Engineer: The surface this nanobody covers on zebrafish Band 4.1-like protein 4 (epb41l4a) spans strands, a helical face and a nearby loop.

The target is: FYCEVLLLDESKLILTTQQQGIKKSTRGSVVLDYVFSHVNLAETEYFGVRYCDRSHQTFWLDPSKTLAEHKDLIATGPPYTLYFGVKFYAEDPGKLKEEITRYQFFLQVKQDVLQGRLPCAFNISAQLAALAIQSELGDYDPYKHTAGYVSEYRFVPDQKEDLEDSIEQIHKTLLGQVPAEAENNYLAIAKTLEMYGVDLHPVFGEKQAEYFLGLTPVGVVVYKNKTQVGKYFWPRITKVYFKETQFELRVLGRDCNETSFFFDAASKTACKNLWKCCVEHHTFFRMPE

The starting binder is: ELQLVESGGGLVQAGGSLTVSCAASGRTFSSYAMGWSRQAPGKERELVAGITYGGSTYYADTVKGRFTISRDNAKNTLYLQMNSLKPEDTAMYYCAAGDEGTYTIHPSEYDYWGQGTQVTVSG

Computed backbone of the complex, before any changes:
């Protein structure tokens, strides 16, 4: 067994039979524990390890199953590639108890912005990027940060010179913010964005109309043409069911009547994965602390 | 056909603890979603705890923090650990099973049922 676990800081953790004793009979929880220990996490409930199948579908490693029971993972290797990341986005990352937990959230959300999963307007993009630069470089210093220094870093998918100029001007205003403070301020802004913590799954409705189901910290959101057309909070969801490619979400209305919504996934595998992710979100978020 | 048999019910004092068990036979236990429901005299059956095919657990608000559902796939056995028992917990407790896609608060969505075990909380 040979795998690389890609971490959020762009480093790798190599796990092998020879070094760690990891075999196909090893439970996913053992792999997760190695990763959590390596990054010094105690608040592990927010995090997981993902893999992609040959069809580029993404799955969370199941801690209760052996690696061999992850058939779509085993079919991809050896070698195997795993991805550490945030599984359940805290609604308020500022309430996370440990700085190392907030740091990992910062790294994840920074990646989400960079890869276009968390869209933000020009002014918000500039603020986030300036906070990221303050964390990475410290205070603006005209002898270190020569003209165009922002262009050596990437913070958003379409980073043009006008944005980079704005980032520099904001960086100059952040003097005295230590890295942890800048990272917390980054998260405080990012948590307010519409797509924060949204796990999108493509589905089809009636007449094969295309939708996305967003699994979010507060509930399930239905998107059509990038527009929210429905929002169902976790405490109002009374049933999540799948059979074959059909997915059912049942919701309790204010009138005490329940309504079922039906969607089709592209495959049986995609449907089961959507169901599993939805159930896991519901169990994690339906009971606010 | 999946067969479910509950055991471990009895009389217990308020504040006490009790574990009820459900033995499953017939088919592969690990492929089912499982749950515990209860029915008090004159009341409708209510779901108190569930465990999905994937192992996620969930609880009715009235028992959360006091009850723990678990399963042992090697023994084909479902458990409900009940702590800090109250007289309101007095009921017939039923083991239930549904197909792998089942995740619901509604007892009627389960396909297989045991005969029940009585739990009585005095005091």
């Amino acid at each position: 067994f040979y795998c690389e676990v890609l971490l959020l800081d762009e480093s790798k953790l190599i796990l092998t039979t020879q070094q760690q004793g990891i075999k196909k009979s090893t439970r996913g929880s053992v792999v997760l524990d190695y990763v959590f220990s390596h990054v010094n996490l105690a608040e592990t409930e927010y995090f997981g390890v993902r893999y992609c199948d040959r069809s580029h579908q993404t799955f969370w490693l199941d801690p209760s199953k052996t690696l061999a029971e992850h058939k779509d993972l085993i079919a991809t290797g050896p070698p195997y590639t795993l991805y550490f990341g945030v599984k359940f986005y805290a609604e308020d990352p500022g309430k996370l108890k440990e700085e190392i937990t907030r740091y990992q959230f910062f790294l994840q959300v920074k990646q989400d912005v960079l890869q276009g999963r968390l869209p933000c307007a020009f002014n918000i993009s500039a603020q986030l990027a300036a906070l990221a630069i303050q964390s990475e470089l410290g205070d603006y210093d005209p002898y270190k940060h020569t003209a165009g220094y922002v262009s050596e870093y990437r913070f958003v998918p379409d980073q043009k010179e006008d944005l980079e100029d704005s980032i520099e001007q904001i960086h100059k205003t952040l003097l005295g913010q230590v890295p942890a403070e800048a990272e917390n301020n980054y998260l405080a802004i990012a948590k307010t964005l519409e797509m924060y913590g949204v796990d999108l799954h493509p589905v089809f409705g009636e007449k094969q109309a295309e939708y996305f189901l967003g699994l979010t910290p507060v509930g399930v959101v239905v998107y059509k043409n990038k527009t929210q057309v429905g929002k169902y909070f976790w405490p109002r969801i009374t049933k999540v069911y799948f059979k074959e490619t059909q997915f059912e979400l049942r919701v309790l209305g204010r009138d005490c009547n329940e309504t079922s919504f039906f969607f089709d996934a592209a495959s049986k595998t995609a449907c089961k994965n959507l169901w599993k992710c939805c159930v896991e979100h519901h169990t994690f978020f339906r009971m606010p602390e | 056909e999946l067969q479910l048999v509950e055991s471990g019910g009895g009389l217990v004092q308020a504040g006490g603890s009790l574990t009820v068990s459900c033995a499953a036979s017939g088919r592969t236990f690990s492929s089912y979603a499982m749950g515990w429901s209860r029915q008090a005299p004159g009341k409708e059956r209510e779901l108190v705890a569930g465990i999905t095919y994937g192992g996620s657990t969930y609880y009715a608000d009235t028992v959360k923090g006091r009850f723990t559902i678990s399963r042992d796939n090697a023994k084909n056995t479902l458990y409900l650990q009940m702590n800090s028992l109250k007289p309101e917990d007095t009921a017939m407790y039923y083991c239930a099973a549904g197909d792998e896609g089942t995740y619901t608060i509604h007892p009627s969505e389960y396909d297989y049922w045991g005969q029940g075990t009585q739990v009585t909380v005095s005091g």

Analyst: The complexes are modeled, and every binding outcome is a prediction drawn from them. Numbering is sequential along each chain. The binder's CDR3 pairs with the target strand around T238 and V240, while CDR2 meets the helix at K272 and W275.

Engineer: Call the best design so far the template. What do Y53D, T104E, I105H and E109Y do to it?

Analyst: The predicted effect is strongly negative, with no reliable pose. Binder E109 gives up salt bridges to target K239 and R250, and T104 a hydrogen bond to the T238 backbone. Either loss could matter, but no mutation is isolated.

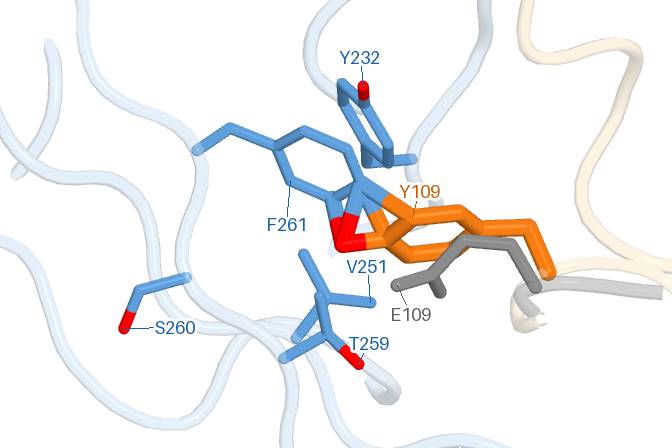
E109Y near target Y232, V251 and F261, with the old binder overlaid on the new pose, the old side chain gray, the new orange and target residues blue. Throughout, dashed lines are the polar contacts of just the one model drawn; the discussion ignores those that don't recur across predictions.

Engineer: What about R27F, S31D, Y53S, S56W and S108D?

Analyst: They are predicted to improve binding, and this becomes the template. Binder W56 lies against target V279, E280 and T283, which serine only grazes, and hydrogen-bonds to E280. That may outweigh losing Y53's contact with target K272. The other three positions make no lasting contact.

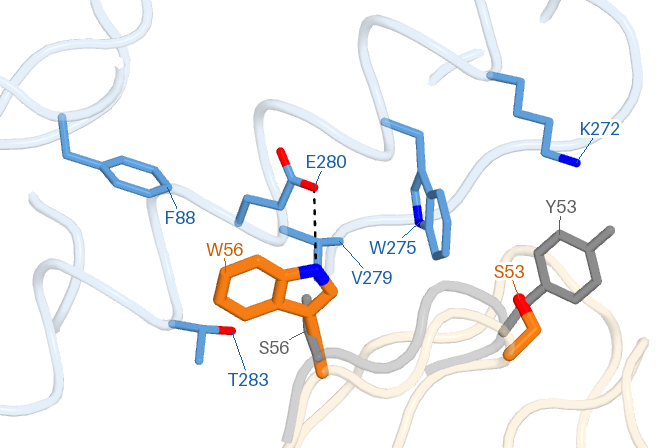
S56W and Y53S beside target K272, W275, V279, E280 and T283.

Engineer: And D31Y with W56Y?

Analyst: The pair is predicted to be very harmful. The binder no longer docks convincingly. Losing the tryptophan's fit on the helix could contribute, but so could D31Y, although D31 has no steady partner.

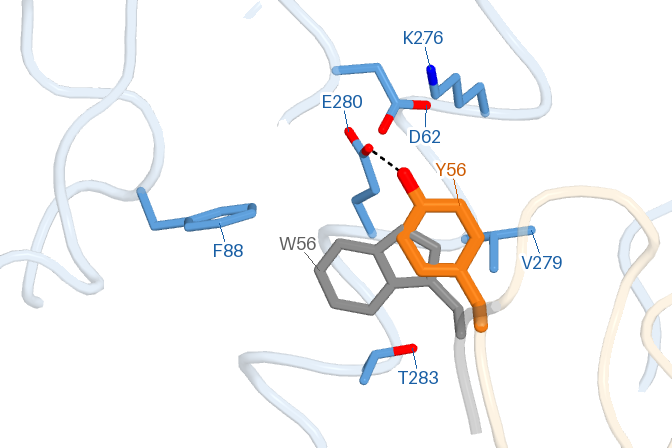
W56Y near target V279, E280 and T283.

Engineer: How about D99L, E100F and G101Y?

Analyst: They are predicted to impair binding severely, leaving the pose uncertain. In the template, D99 hydrogen-bonds to target Y241, E100 pairs with K272, and G101's backbone bonds to W275. Bulky hydrophobic replacements probably disrupt this polar network.

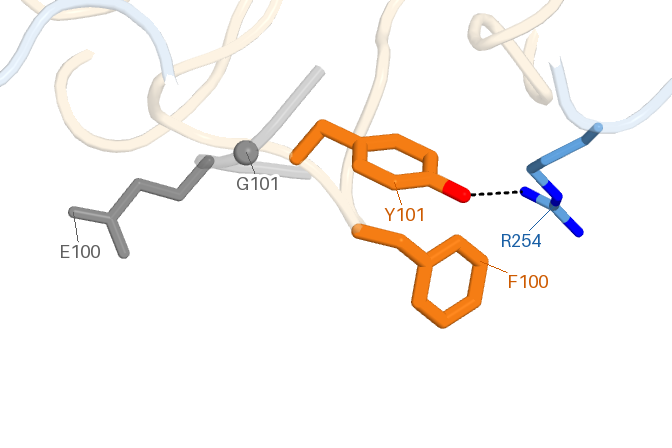
G101Y and E100F near target R254, with the old binder overlaid on the new pose.

Engineer: What happens with G54R and W56Y?

Analyst: The predicted effect is sharply negative. Binder position 56 loses its helix contacts, and R54 finds no partner where glycine brushes target S64. Arginine may be unwelcome near the target's lysines.

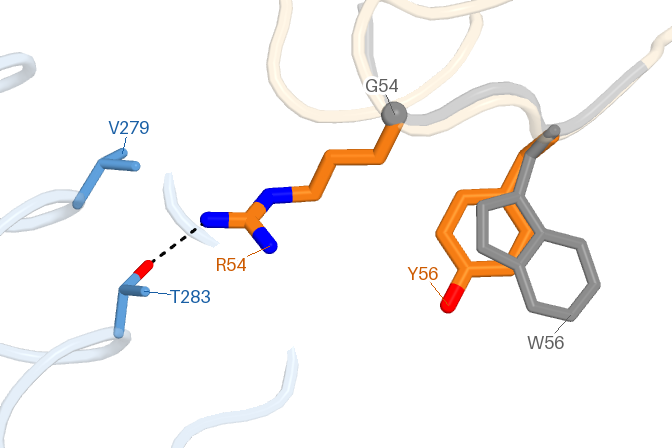
W56Y and G54R with target V279 and T283, the old binder overlaid on the new pose.

Engineer: And G54S, W56Y and D108E?

Analyst: This design is predicted to be slightly beneficial and becomes the template. Binder Y56 keeps the packing on target V279 and E280 and the hydrogen bond to E280, while S54 and E108 make no stable contact. That leaves the gain unexplained, but suggests the earlier W56Y setbacks depend on the accompanying mutations.

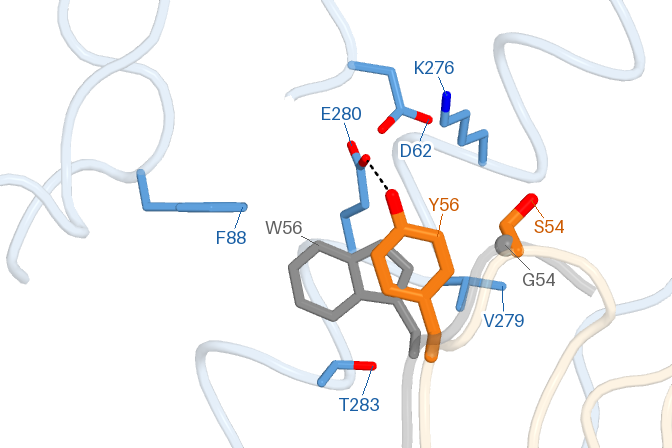
W56Y and G54S near target D62, K276, V279 and E280.

Engineer: What do E100D and Y103V do?

Analyst: They are predicted to be highly deleterious, and no dependable pose emerges. Binder Y103 pairs its backbone with target V240, packs against V240, V279 and H282, and hydrogen-bonds to H282. Valine probably cannot span strand and helix, and the shorter D100 may struggle to reach target K272.

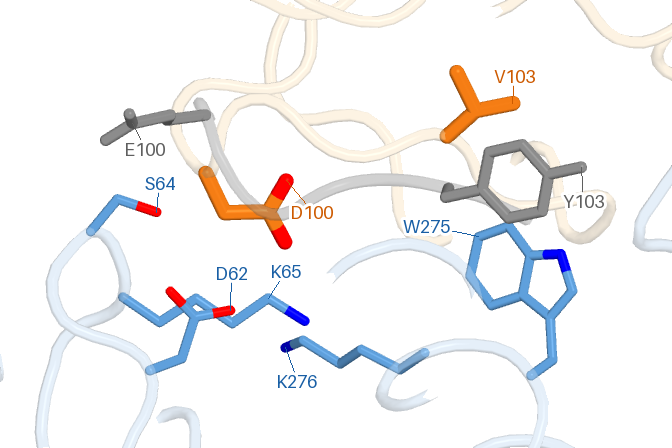
Y103V and E100D near target K65, W275 and K276, with the old binder overlaid on the new pose.

Engineer: What about I105V alone?

Analyst: It is predicted to be neutral, so the template stays. Valine keeps both the backbone hydrogen bond and the packing with target T238, so isoleucine's extra carbon seems dispensable.

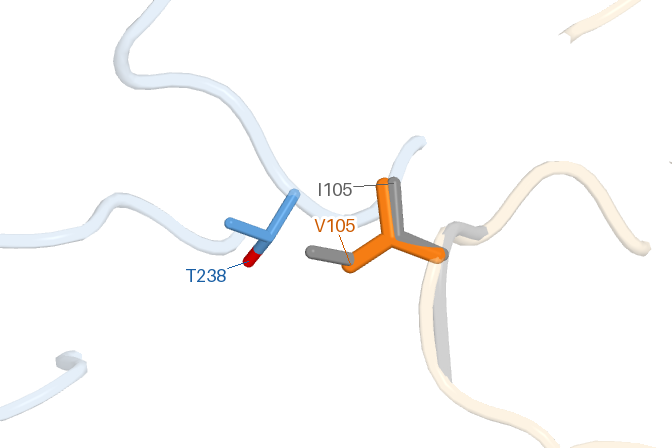
I105V beside target T238.

Engineer: And T57S, G101Y and I105N?

Analyst: These are predicted to impair binding greatly, with no trustworthy placement. Binder G101 bonds through its backbone to target F242 and W275, where a ring may not fit. I105N also puts a polar group where isoleucine meets target T238, whereas T57 only skims T283. Their shares cannot be separated.

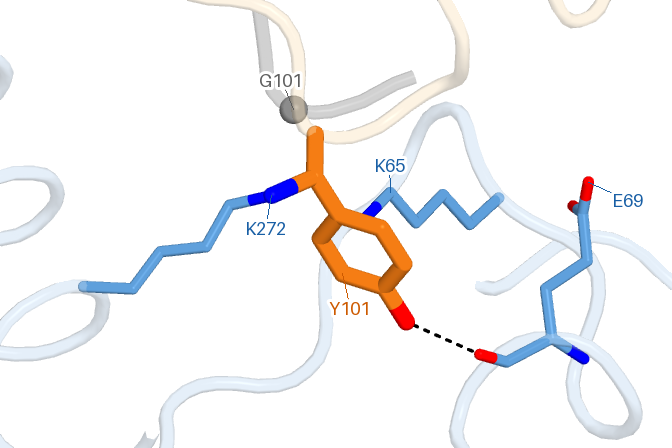
G101Y near target K65, E69 and K272, with the old binder overlaid on the new pose.

Engineer: How does G50A fare?

Analyst: It is predicted to be harmless, without a gain, and is not kept. Neither residue engages the target, although binder Y58 gains packing on target R286, and E100 on K272.

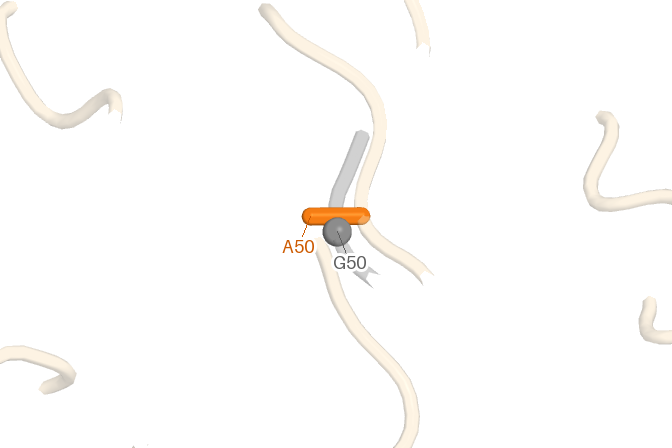
G50A, with no target residue close enough to draw.

Engineer: What about S54E, Y58W and K64S?

Analyst: The predicted effect is positive, and all three enter the template. Unlike serine, binder E54 forms salt bridges with target K65, K272 and K276, despite the acidic D62 nearby. W58 gains packing on target T238 and H282, and the framework mutation K64S removes a positive charge near target R286. Better charge matching plausibly contributes.

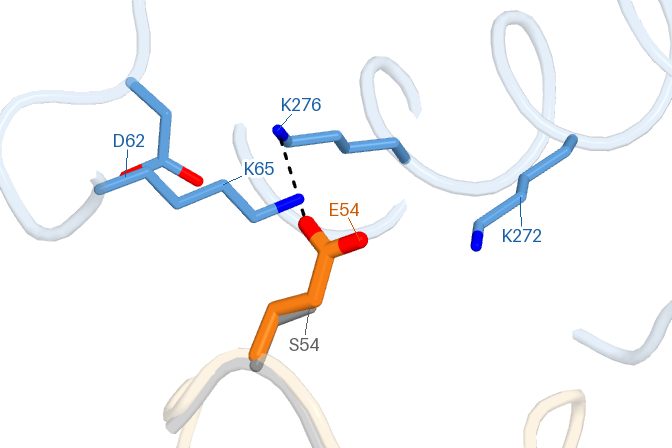
S54E among target D62, K65, K272 and K276.

Engineer: And Y56A with E108D?

Analyst: The predicted effect is neutral, and the template stands. Alanine gives up the packing and hydrogen bond at target E280, and binder W58 loses its packing, while E54 gains contact with target W275. Position 108 remains unengaged. A ring at 56 appears unnecessary in this template.

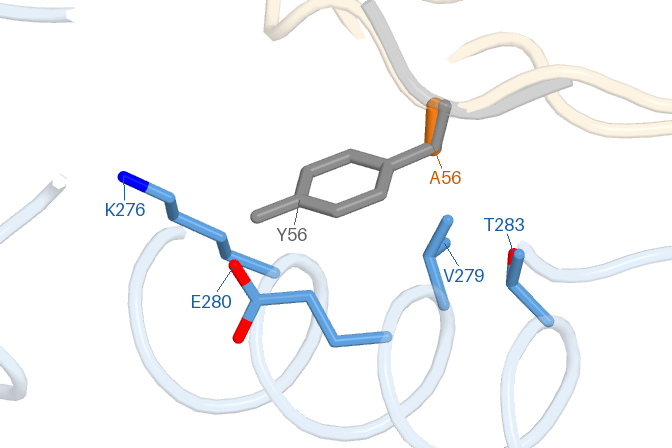
Y56A near target V279, E280 and T283.

Engineer: What do G55R and A96V do?

Analyst: They are predicted to leave binding about the same and are not adopted. Neither position holds a target contact. Elsewhere, binder W58 meets target R286 and binder S64 hydrogen-bonds to target E289, perhaps offset by binder D61 approaching that same acid.

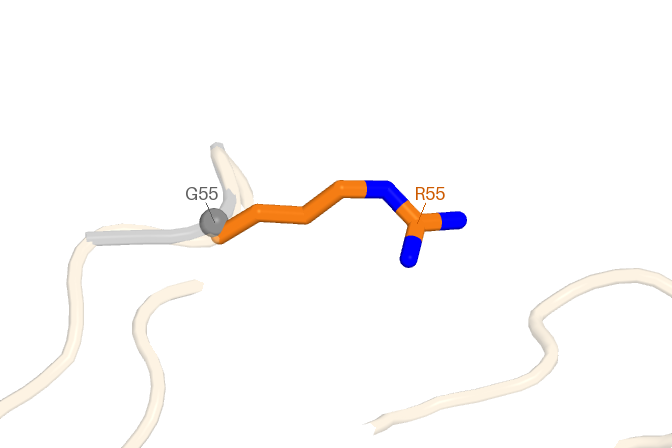
G55R, with no target residue close enough to draw.

Engineer: How about G50Y, Y56A and W58Y?

Analyst: This design is predicted to be harmful. Binder position 58 trades target T238 and H282 for packing and a hydrogen bond with R286, and A56 loses its hold on E280. Since Y56A is tolerated earlier, G50Y, W58Y or the combination seems responsible, though Y50 has no steady target contact.

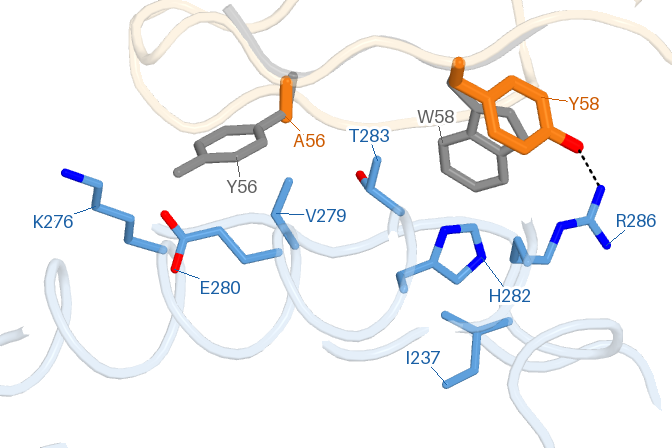
W58Y and Y56A near target V279, E280, H282 and R286.

Engineer: And G50M, G55R and Y56A?

Analyst: They are predicted to be slightly helpful and are carried forward. Binder M50 has no lasting contact, R55 just brushes target S64, and A56 and W58 lose packing. Binder E54 settles against target K272 and W275, but the contacts do not clearly explain the gain.

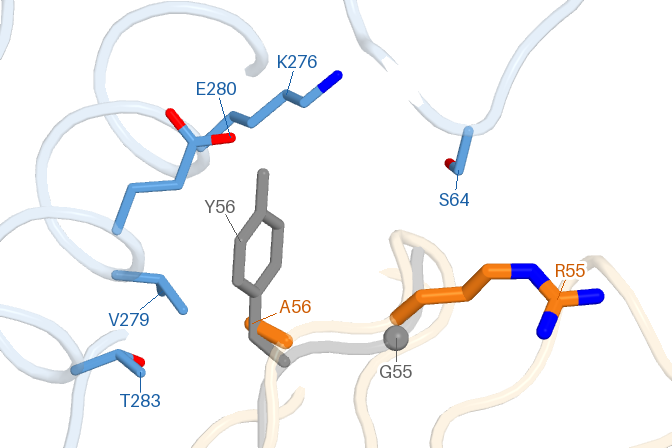
Y56A and G55R near target S64, V279, E280 and T283.

Engineer: What about W58Y with E108D?

Analyst: The pair is predicted to be neutral, leaving the template unchanged. Binder Y58 rests on target H282 and R286, which tryptophan now hardly reaches, and hydrogen-bonds to R286, while position 108 stays free. This tolerance makes G50Y the likelier culprit in the earlier design.

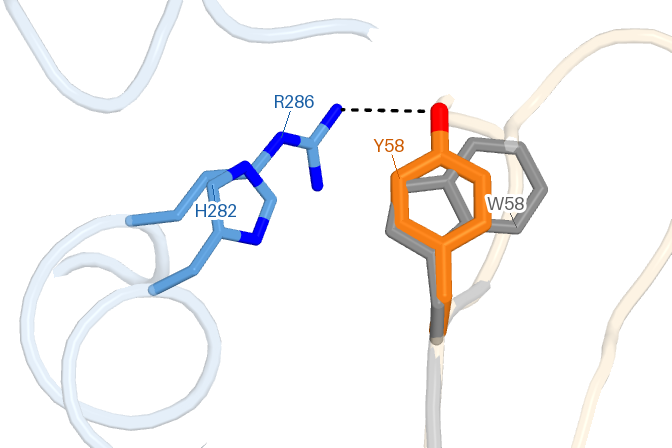
W58Y beside target H282 and R286.

Engineer: And G101N with E109Y?

Analyst: Together they are predicted to be strongly deleterious. Binder N101 still bonds to target F242 and W275, but Y109, while touching K239, loses the salt bridges to K239 and R250. Binder E54 also loses target K272, and T52 loses W275. Both the missing charge and a shift around position 101 could contribute.

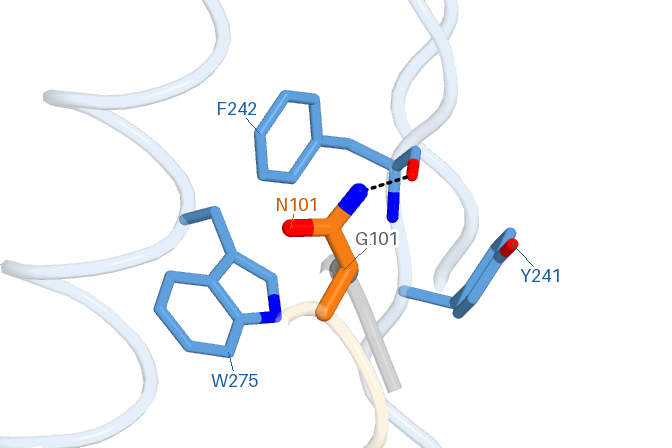
G101N beside target Y241, F242 and W275.

Engineer: Which design is best overall?

Analyst: The template that gains G50M, G55R and Y56A. It is predicted to bind far better than the start, with a confidently modeled interface. Altogether it carries R27F, S31D, G50M, Y53S, G54E, G55R, S56A, Y58W, K64S and S108E.

Its sequence is: ELQLVESGGGLVQAGGSLTVSCAASGFTFSDYAMGWSRQAPGKERELVAMITSERATWYADTVSGRFTISRDNAKNTLYLQMNSLKPEDTAMYYCAAGDEGTYTIHPEEYDYWGQGTQVTVSG

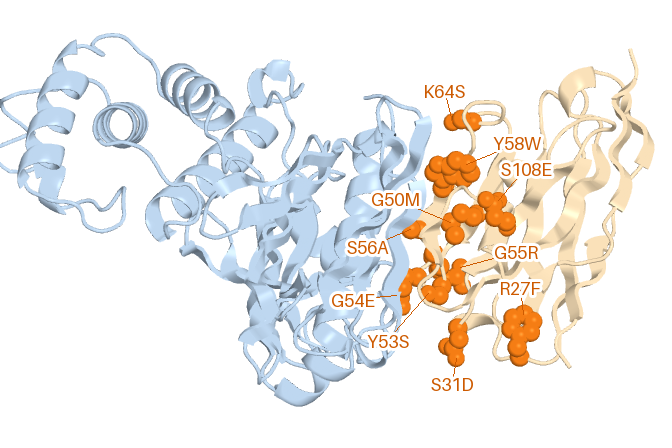
The whole final complex, with the target pale blue, the binder pale orange and side chains that differ from the start as orange spheres.

Engineer: So what does this target want from a binder?

Analyst: The predictions favor preserving CDR3's backbone pairing with the target strand, with glycine at 101, tyrosine at 103 reaching the helix, and isoleucine or valine at 105. Binder D99, T104 and H106 add hydrogen bonds, and T52 packs against target W275. They also favor acids facing the target's basic residues: E100 at K272, E109 at K239 and R250, E54 among K65, K272 and K276, and D61 at R286.

Binder position 58 accepts tyrosine or tryptophan, and 56 takes an aromatic ring or, in later templates, alanine. The predictions disfavor designs that remove CDR3's acids, enlarge G101, shrink Y103, or place arginine at 54 or tyrosine at 31 or 50, though each of these warnings rests on mutations made in combination.